The target was ribosomal RNA small subunit methyltransferase D: MVSIIGGKNKKTKIEVPKELVRPTSSKKRESIFSILESTSLKNNNNIYKDQFFLDLFAGTGALGLEAISRGAKFCYFFESSEKVINILKNNCIKICKNNNFQIIKEDLNKSNFSIIINSISVIFIDPPYEMNVIANILKSLLKNNLISKKTIIVAECEINTVIEVPTCLNVFNEKFYGKTKILFIKKTN

The starting nanobody, numbered sequentially rather than by an antibody scheme: QLQLVETGGGLVKPGGSLRLSCVVSGFTFKDAIMAWVRQAPGKELEWVSSIFPELGATYYEDSVKGRFTISTDNAKNTLYLQMSSLKPEDTAVYYCARRDIIYLGRTYWGQGTQVTVSS

Backbone model:
Amino acid sequence: MVSIIGGKNKKTKIEVPKELVRPTSSKKRESIFSILESTSLKNNNNIYKDQFFLDLFAGTGALGLEAISRGAKFCYFFESSEKVINILKNNCIKICKNNNFQIIKEDLNKSNFSIIINSISVIFIDPPYEMNVIANILKSLLKNNLISKKTIIVAECEINTVIEVPTCLNVFNEKFYGKTKILFIKKTN
Amino acid sequence: QLQLVETGGGLVKPGGSLRLSCVVSGFTFKDAIMAWVRQAPGKELEWVSSIFPELGATYYEDSVKGRFTISTDNAKNTLYLQMSSLKPEDTAVYYCARRDIIYLGRTYWGQGTQVTVSS
């Protein structure tokens, strides 16, 4: 079980699949959202109000559901595993109220993101570490026009992973957690 | 064939009650959110109430809380809206809707049933 840290659903517990080897820690989630909120304040923005979030490797939904709890209007959760999707569904129903989430059962390699018609405030990219797919996902997001000037991308990978970030994107913050790192990426000015 | 069919609308005096039904065919309530949405003459669609049938969680628009009750009979694939203390402002076409919360997020709509609250 993993707990929601902030917002309306603070301390609410969500299910974690038994097969999930590396759930995102509460310290990582707190740091991610602290940095997102700090960045939002510097830009005189509200990253949550009337804003859409994208959780590309949703797993249990911990990142996207944290955003919903903190006031995000809507979150898209991409997950391809049938077994994980049932747990994700139950977690979404527990945290989300009316119509503020959509689970999308698609392989990201095959997705053109056609269902997403709104601009995206924050995109979470937290793939299984062995996949090493972040650079390709960044390219796909750009090709499909999912990254605006105000969009923040949060990517997690192993500390030794080299990610070729497209030149129109810039890493503006980076945090280290033992064997992992978290990159904060936006469009270059 | 995938269909939602509403019944139970009609003319009722202020303070009265109606029960709307929506029979769903071609779907189960698995992986669904079911909703009632209304449209008053000349107005935009307005969400009224939703239910997650698998877990029974219910939600209501503020103006109908305490007056309307949403429920399902999962064995009969039927969605209900029990309406009481009806007001002229509740006059609308009421639609049943089903959204698939896992697949492509498609929403399926019924044809609607007219509710008229008038003295």

All structures and binding changes described here were computed, and none was measured.

Against the starting design, which served as the first reference, the R99→S mutant lost heavily on predicted affinity. In CDR3, R99 had hydrogen-bonded to the target's N99 and Q102 and to the backbone of its F101. Serine was probably too short to reach those partners, and the mutant could not be placed reliably on the target.

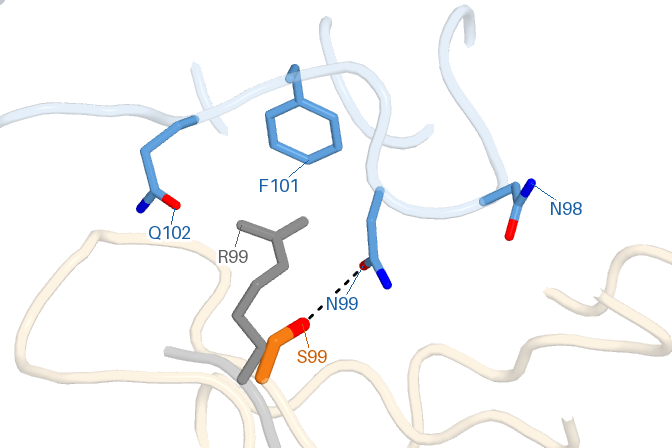
R99→S beside target N98, N99, F101 and Q102, with the old side chain in gray, the new one in orange and target residues in blue. Only one of the repeated predictions is pictured each time, with dashes for its possible hydrogen bonds; the text goes by what most predictions agree on, which may be fewer bonds.

With I33→R in CDR1, the target was predicted to be engaged about as well as by the reference. Isoleucine had rested against target N98, whereas arginine lay against N99. Binder L55 also picked up target N90, and binder Y59 moved its hydrogen bond from the backbone of target C96 to that of I93. The reshuffle brought no clear gain and was not kept.

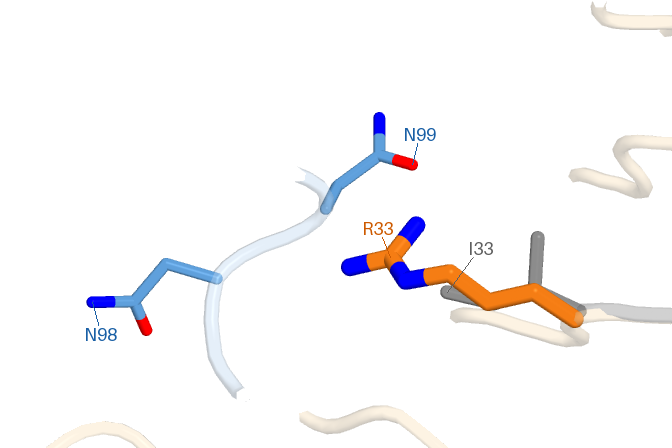
I33→R beside target N98 and N99.

The D31→Y mutant fell far short of the reference in modelled binding. This CDR1 aspartate had formed a salt bridge with K89 on a target helix. A bulky, neutral ring could not supply that charge pairing, which may be why no dependable binding mode emerged.

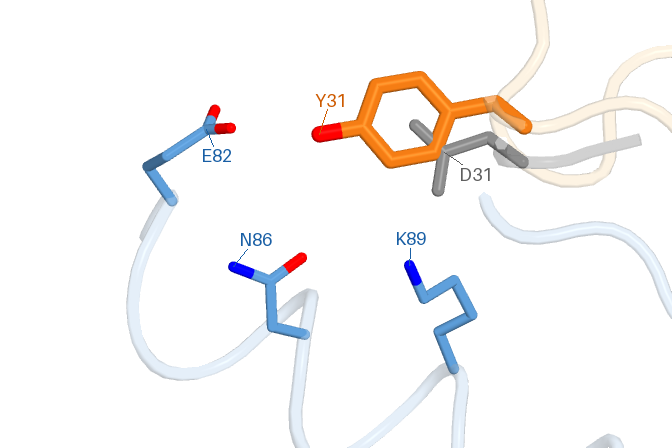
D31→Y with target E82, N86 and K89.

With K30→R, one position earlier in CDR1, predicted binding stayed level. The lysine had put a positive charge close to target K89, while arginine made no consistent contact, and binder I101 lost its packing against target I93. Any relief from repulsion was apparently small or offset, so K30 stayed.

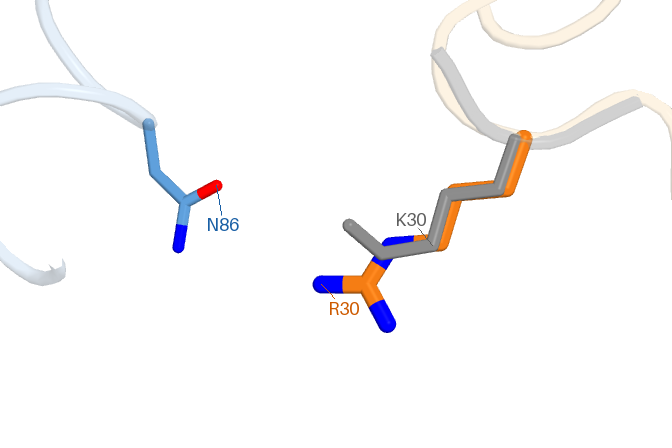
K30→R near target N86, with the old binder superposed on the new pose.

The I101→N swap in CDR3 was computed to be strongly unfavorable. Isoleucine had nestled against target K89, I93 and F101, while its backbone hydrogen-bonded to Q102 and paired with the backbone of I103. With asparagine the complex became uncertain, suggesting that a small polar side chain could not replace the hydrophobic anchor holding the loop along the target strand.

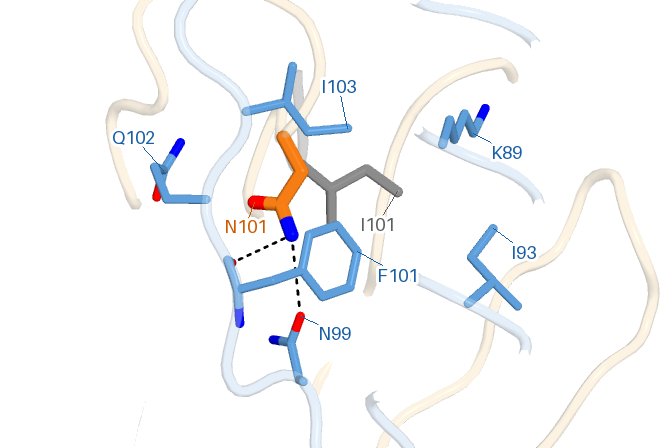
I101→N among target K89, I93, F101, Q102 and I103.

The R99→K mutant lost to the reference on predicted affinity. Lysine kept the charge but gave no trustworthy pose. Taken with the serine result, this suggested that the hydrogen bonds to target N99, F101 and Q102 depended on the reach and multiple donors of arginine's guanidinium group.

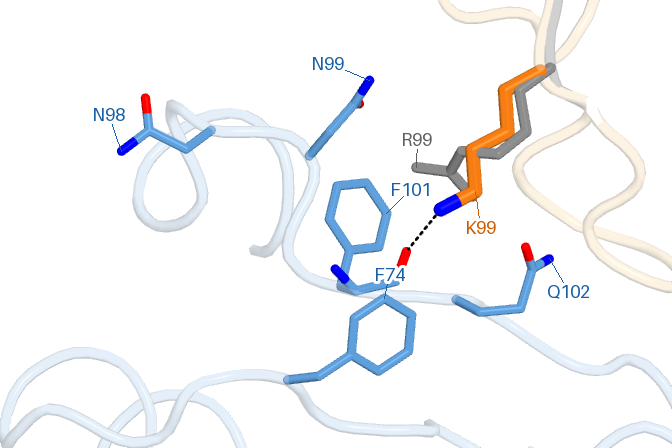
R99→K with target F74, N98, N99, F101 and Q102.

With L104→P in CDR3, the modelled binder engaged the target better than the reference did. Leucine had only grazed target Q102 and I115, whereas proline packed against both and against I104. Its ring may have steadied the loop in a closer fit to the strand. Elsewhere, binder I33 gained target N99, binder L55 gained N90, and the hydrogen bond from binder Y59 shifted from the C96 backbone to that of I93. This mutant became the reference.

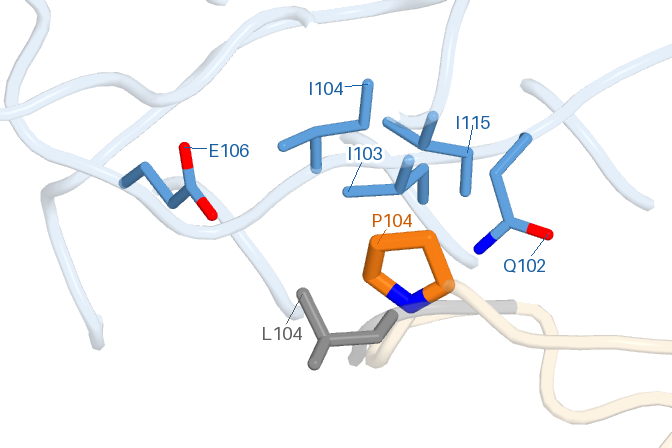
L104→P with target Q102, I103, I104, E106 and I115.

The D31→I mutant was predicted to perform far below the new reference. The salt bridge to target K89 was again removed, and again no convincing complex resulted. An aliphatic side chain did no better than an aromatic one, pointing to the lost carboxylate as the common cause.

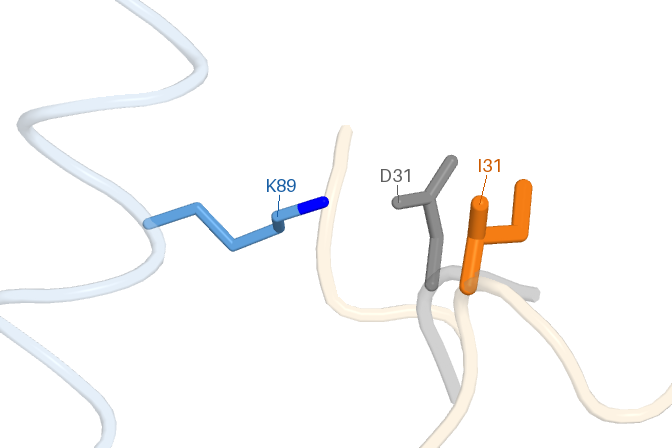
D31→I beside target K89.

With I102→H, expected binding fell sharply. This CDR3 isoleucine had lain against target K89, I103 and K105, where the lysines' hydrocarbon stems could extend the nonpolar surface. A flat, more polar imidazole probably suited that patch poorly, although the mutant's placement was too uncertain to read new contacts from it.

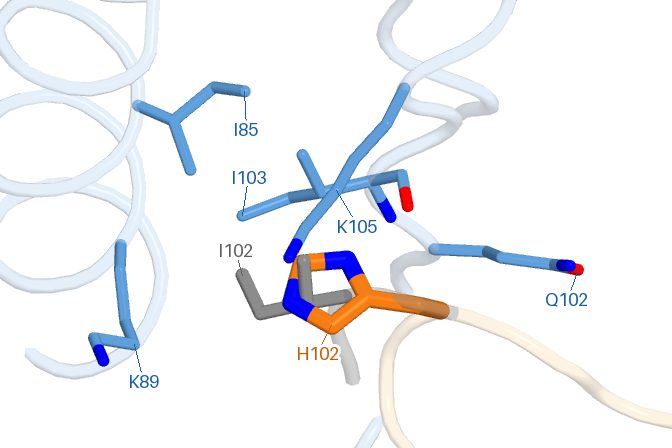
I102→H among target I85, K89, Q102, I103 and K105.

In CDR2, the Y59→L swap was unfavorable for predicted binding. Tyrosine had both leaned on target K97 and hydrogen-bonded to the backbone of I93. Leucine kept only the K97 contact, so it seemed to give up a polar interaction for nothing in return.

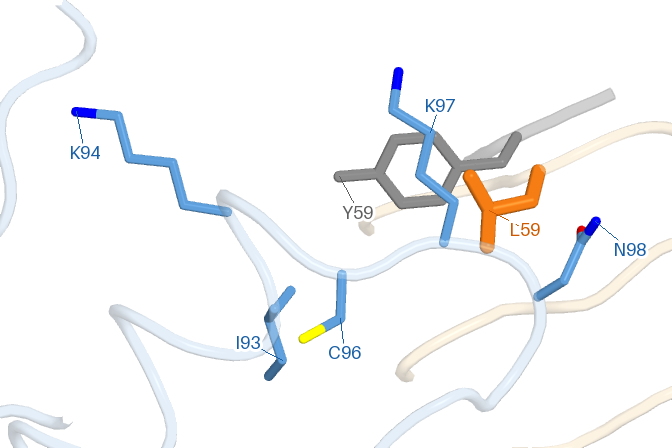
Y59→L with target I93, K94, C96, K97 and N98.

Against the same reference, the Y59→V mutant won on predicted affinity. Valine also gave up the hydrogen bond, but it packed against target N98 as well as K97. That broader contact with the target loop, which leucine had lacked, plausibly outweighed the loss. V59 was carried forward alongside P104.

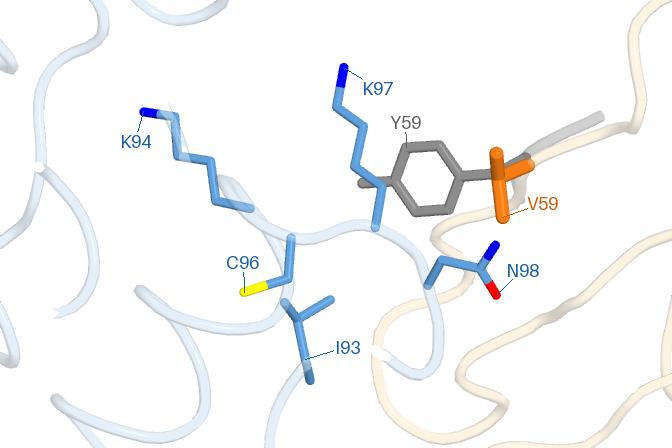
Y59→V with target I93, K94, C96, K97 and N98.

With V59→W, the target was engaged better still in the prediction. Tryptophan touched the same target residues, K97 and N98, perhaps covering them more fully with its broad ring. Nearby, binder S50 gained packing against N98, binder I33 traded target N99 for F101, and binder F52 traded F101 for K89, while binder R99 lost its hydrogen bond to N99. The gain may therefore have been spread across the interface. W59 replaced valine in the reference.

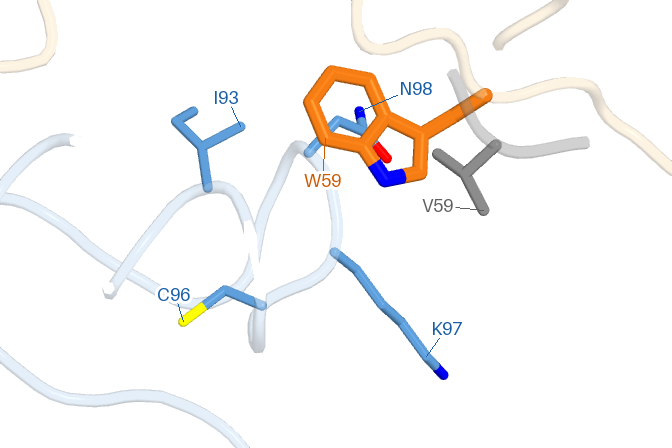
V59→W beside target I93, C96, K97 and N98.

The W59→M mutant greatly underperformed that reference in computed binding. Methionine held on to target K97 but not N98, and binder S50 lost its packing against N98 too. This fitted the pattern at position 59, where the favored residues reached both loop residues and size alone did not explain the ranking.

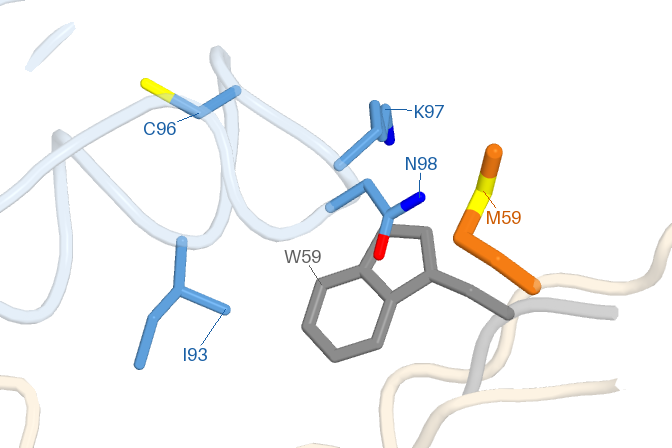
W59→M beside target I93, C96, K97 and N98.

With Y103→Q in CDR3, predicted binding held about steady. Tyrosine had packed against target K105 and hydrogen-bonded to it, whereas glutamine merely brushed Q102, I103 and K105. Packing was also lost between binder I102 and target K105, and between binder P104 and target Q102. The contacts did not explain why this cost so little, and the reference kept Y103.

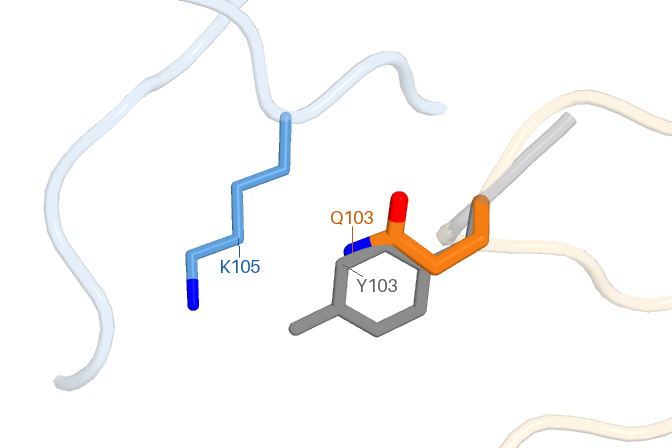
Y103→Q beside target K105.

The Y103→H swap was likewise neutral for modelled binding and was not adopted. Histidine made only glancing contact with target Q102, I103 and K105. Since both replacements were tolerated, tyrosine's hold on K105 probably contributed little.

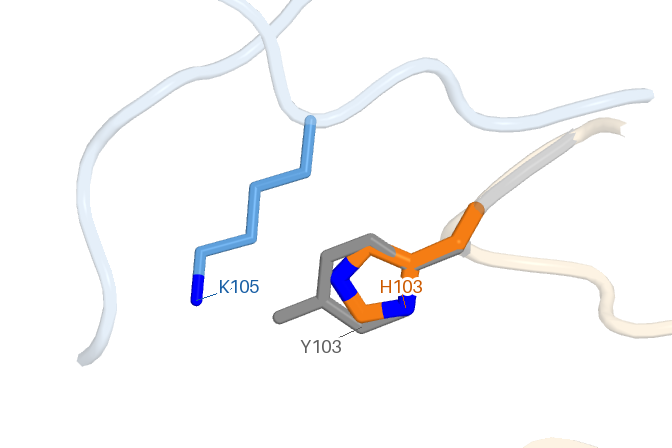
Y103→H beside target K105.

Against the reference, the D31→E mutant lost on predicted affinity, even though glutamate preserved the salt bridge to target K89. Binder K30 no longer sat close to that lysine, but CDR3 changed as well. The backbone of binder D100 lost its hydrogen bond to target Q102, and binder Y103 exchanged its hydrogen bond to K105 for packing against target Q102 and I104 and a backbone pairing with I103. The extra methylene may have maintained the bridge only by shifting how the nanobody sat.

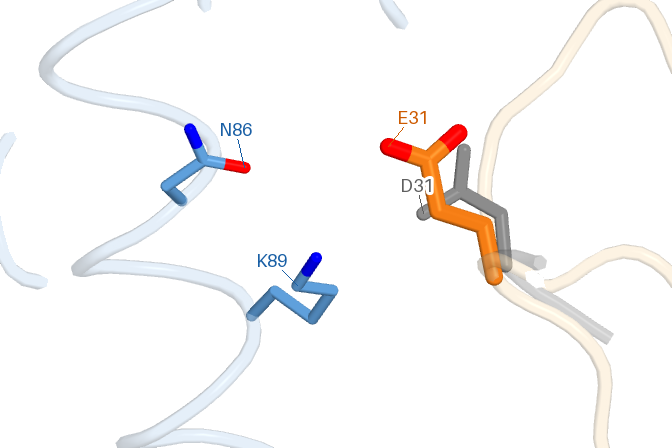
D31→E with target N86 and K89.

With F52→W in CDR2, the target was predicted to be engaged less well than by the reference. Phenylalanine had contacted target K89 and I93, and tryptophan added C92 and F101. Binder A57 gained target I93 and binder L55 moved from N90 to K89, but binder I102 lost target I85. Despite its added contacts, the larger ring may have disturbed the fit along the helix.

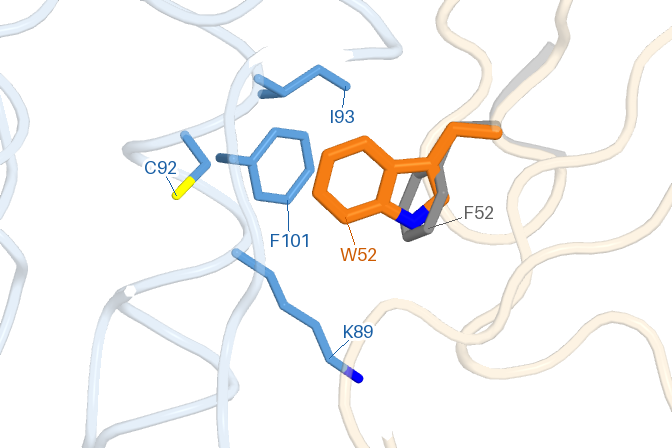
F52→W among target K89, C92, I93 and F101.

The best design overall carried L104→P and Y59→W. It ranked far above the start in predicted binding, with a confidently modelled interface: QLQLVETGGGLVKPGGSLRLSCVVSGFTFKDAIMAWVRQAPGKELEWVSSIFPELGATWYEDSVKGRFTISTDNAKNTLYLQMSSLKPEDTAVYYCARRDIIYPGRTYWGQGTQVTVSS

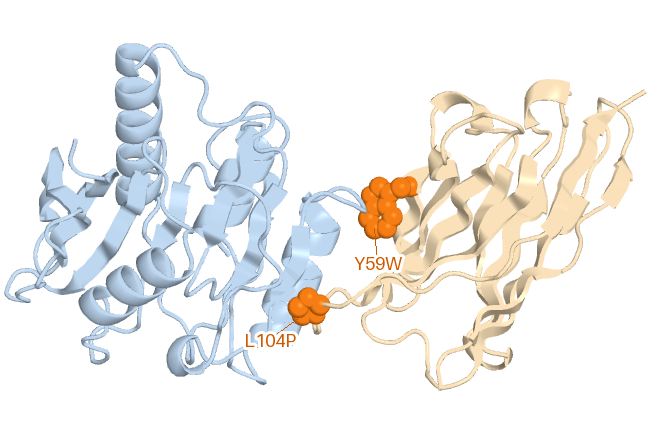
The whole final complex, with the target in pale blue, the binder in pale orange and side chains that differ from the start as orange spheres.

For this target, the predictions favored a binder with aspartate at 31 to pair with target K89, and arginine at 99 to hydrogen-bond with target Q102 and the neighboring backbone. They favored isoleucines at binder 101 and 102 against the target's helix and strand, and proline at 104 against target Q102, I104 and I115. Binder position 59 did best with a side chain that covered both target K97 and N98, tryptophan above all, while position 52 preferred phenylalanine to the larger ring. Binder positions 30, 33 and 103 tolerated the swaps tried. The predictions argued against removing or lengthening the acid at 31, replacing the arginine at 99 even with lysine, putting polar residues at 101 or 102, and using leucine or methionine at 59, which left target N98 uncontacted from that position.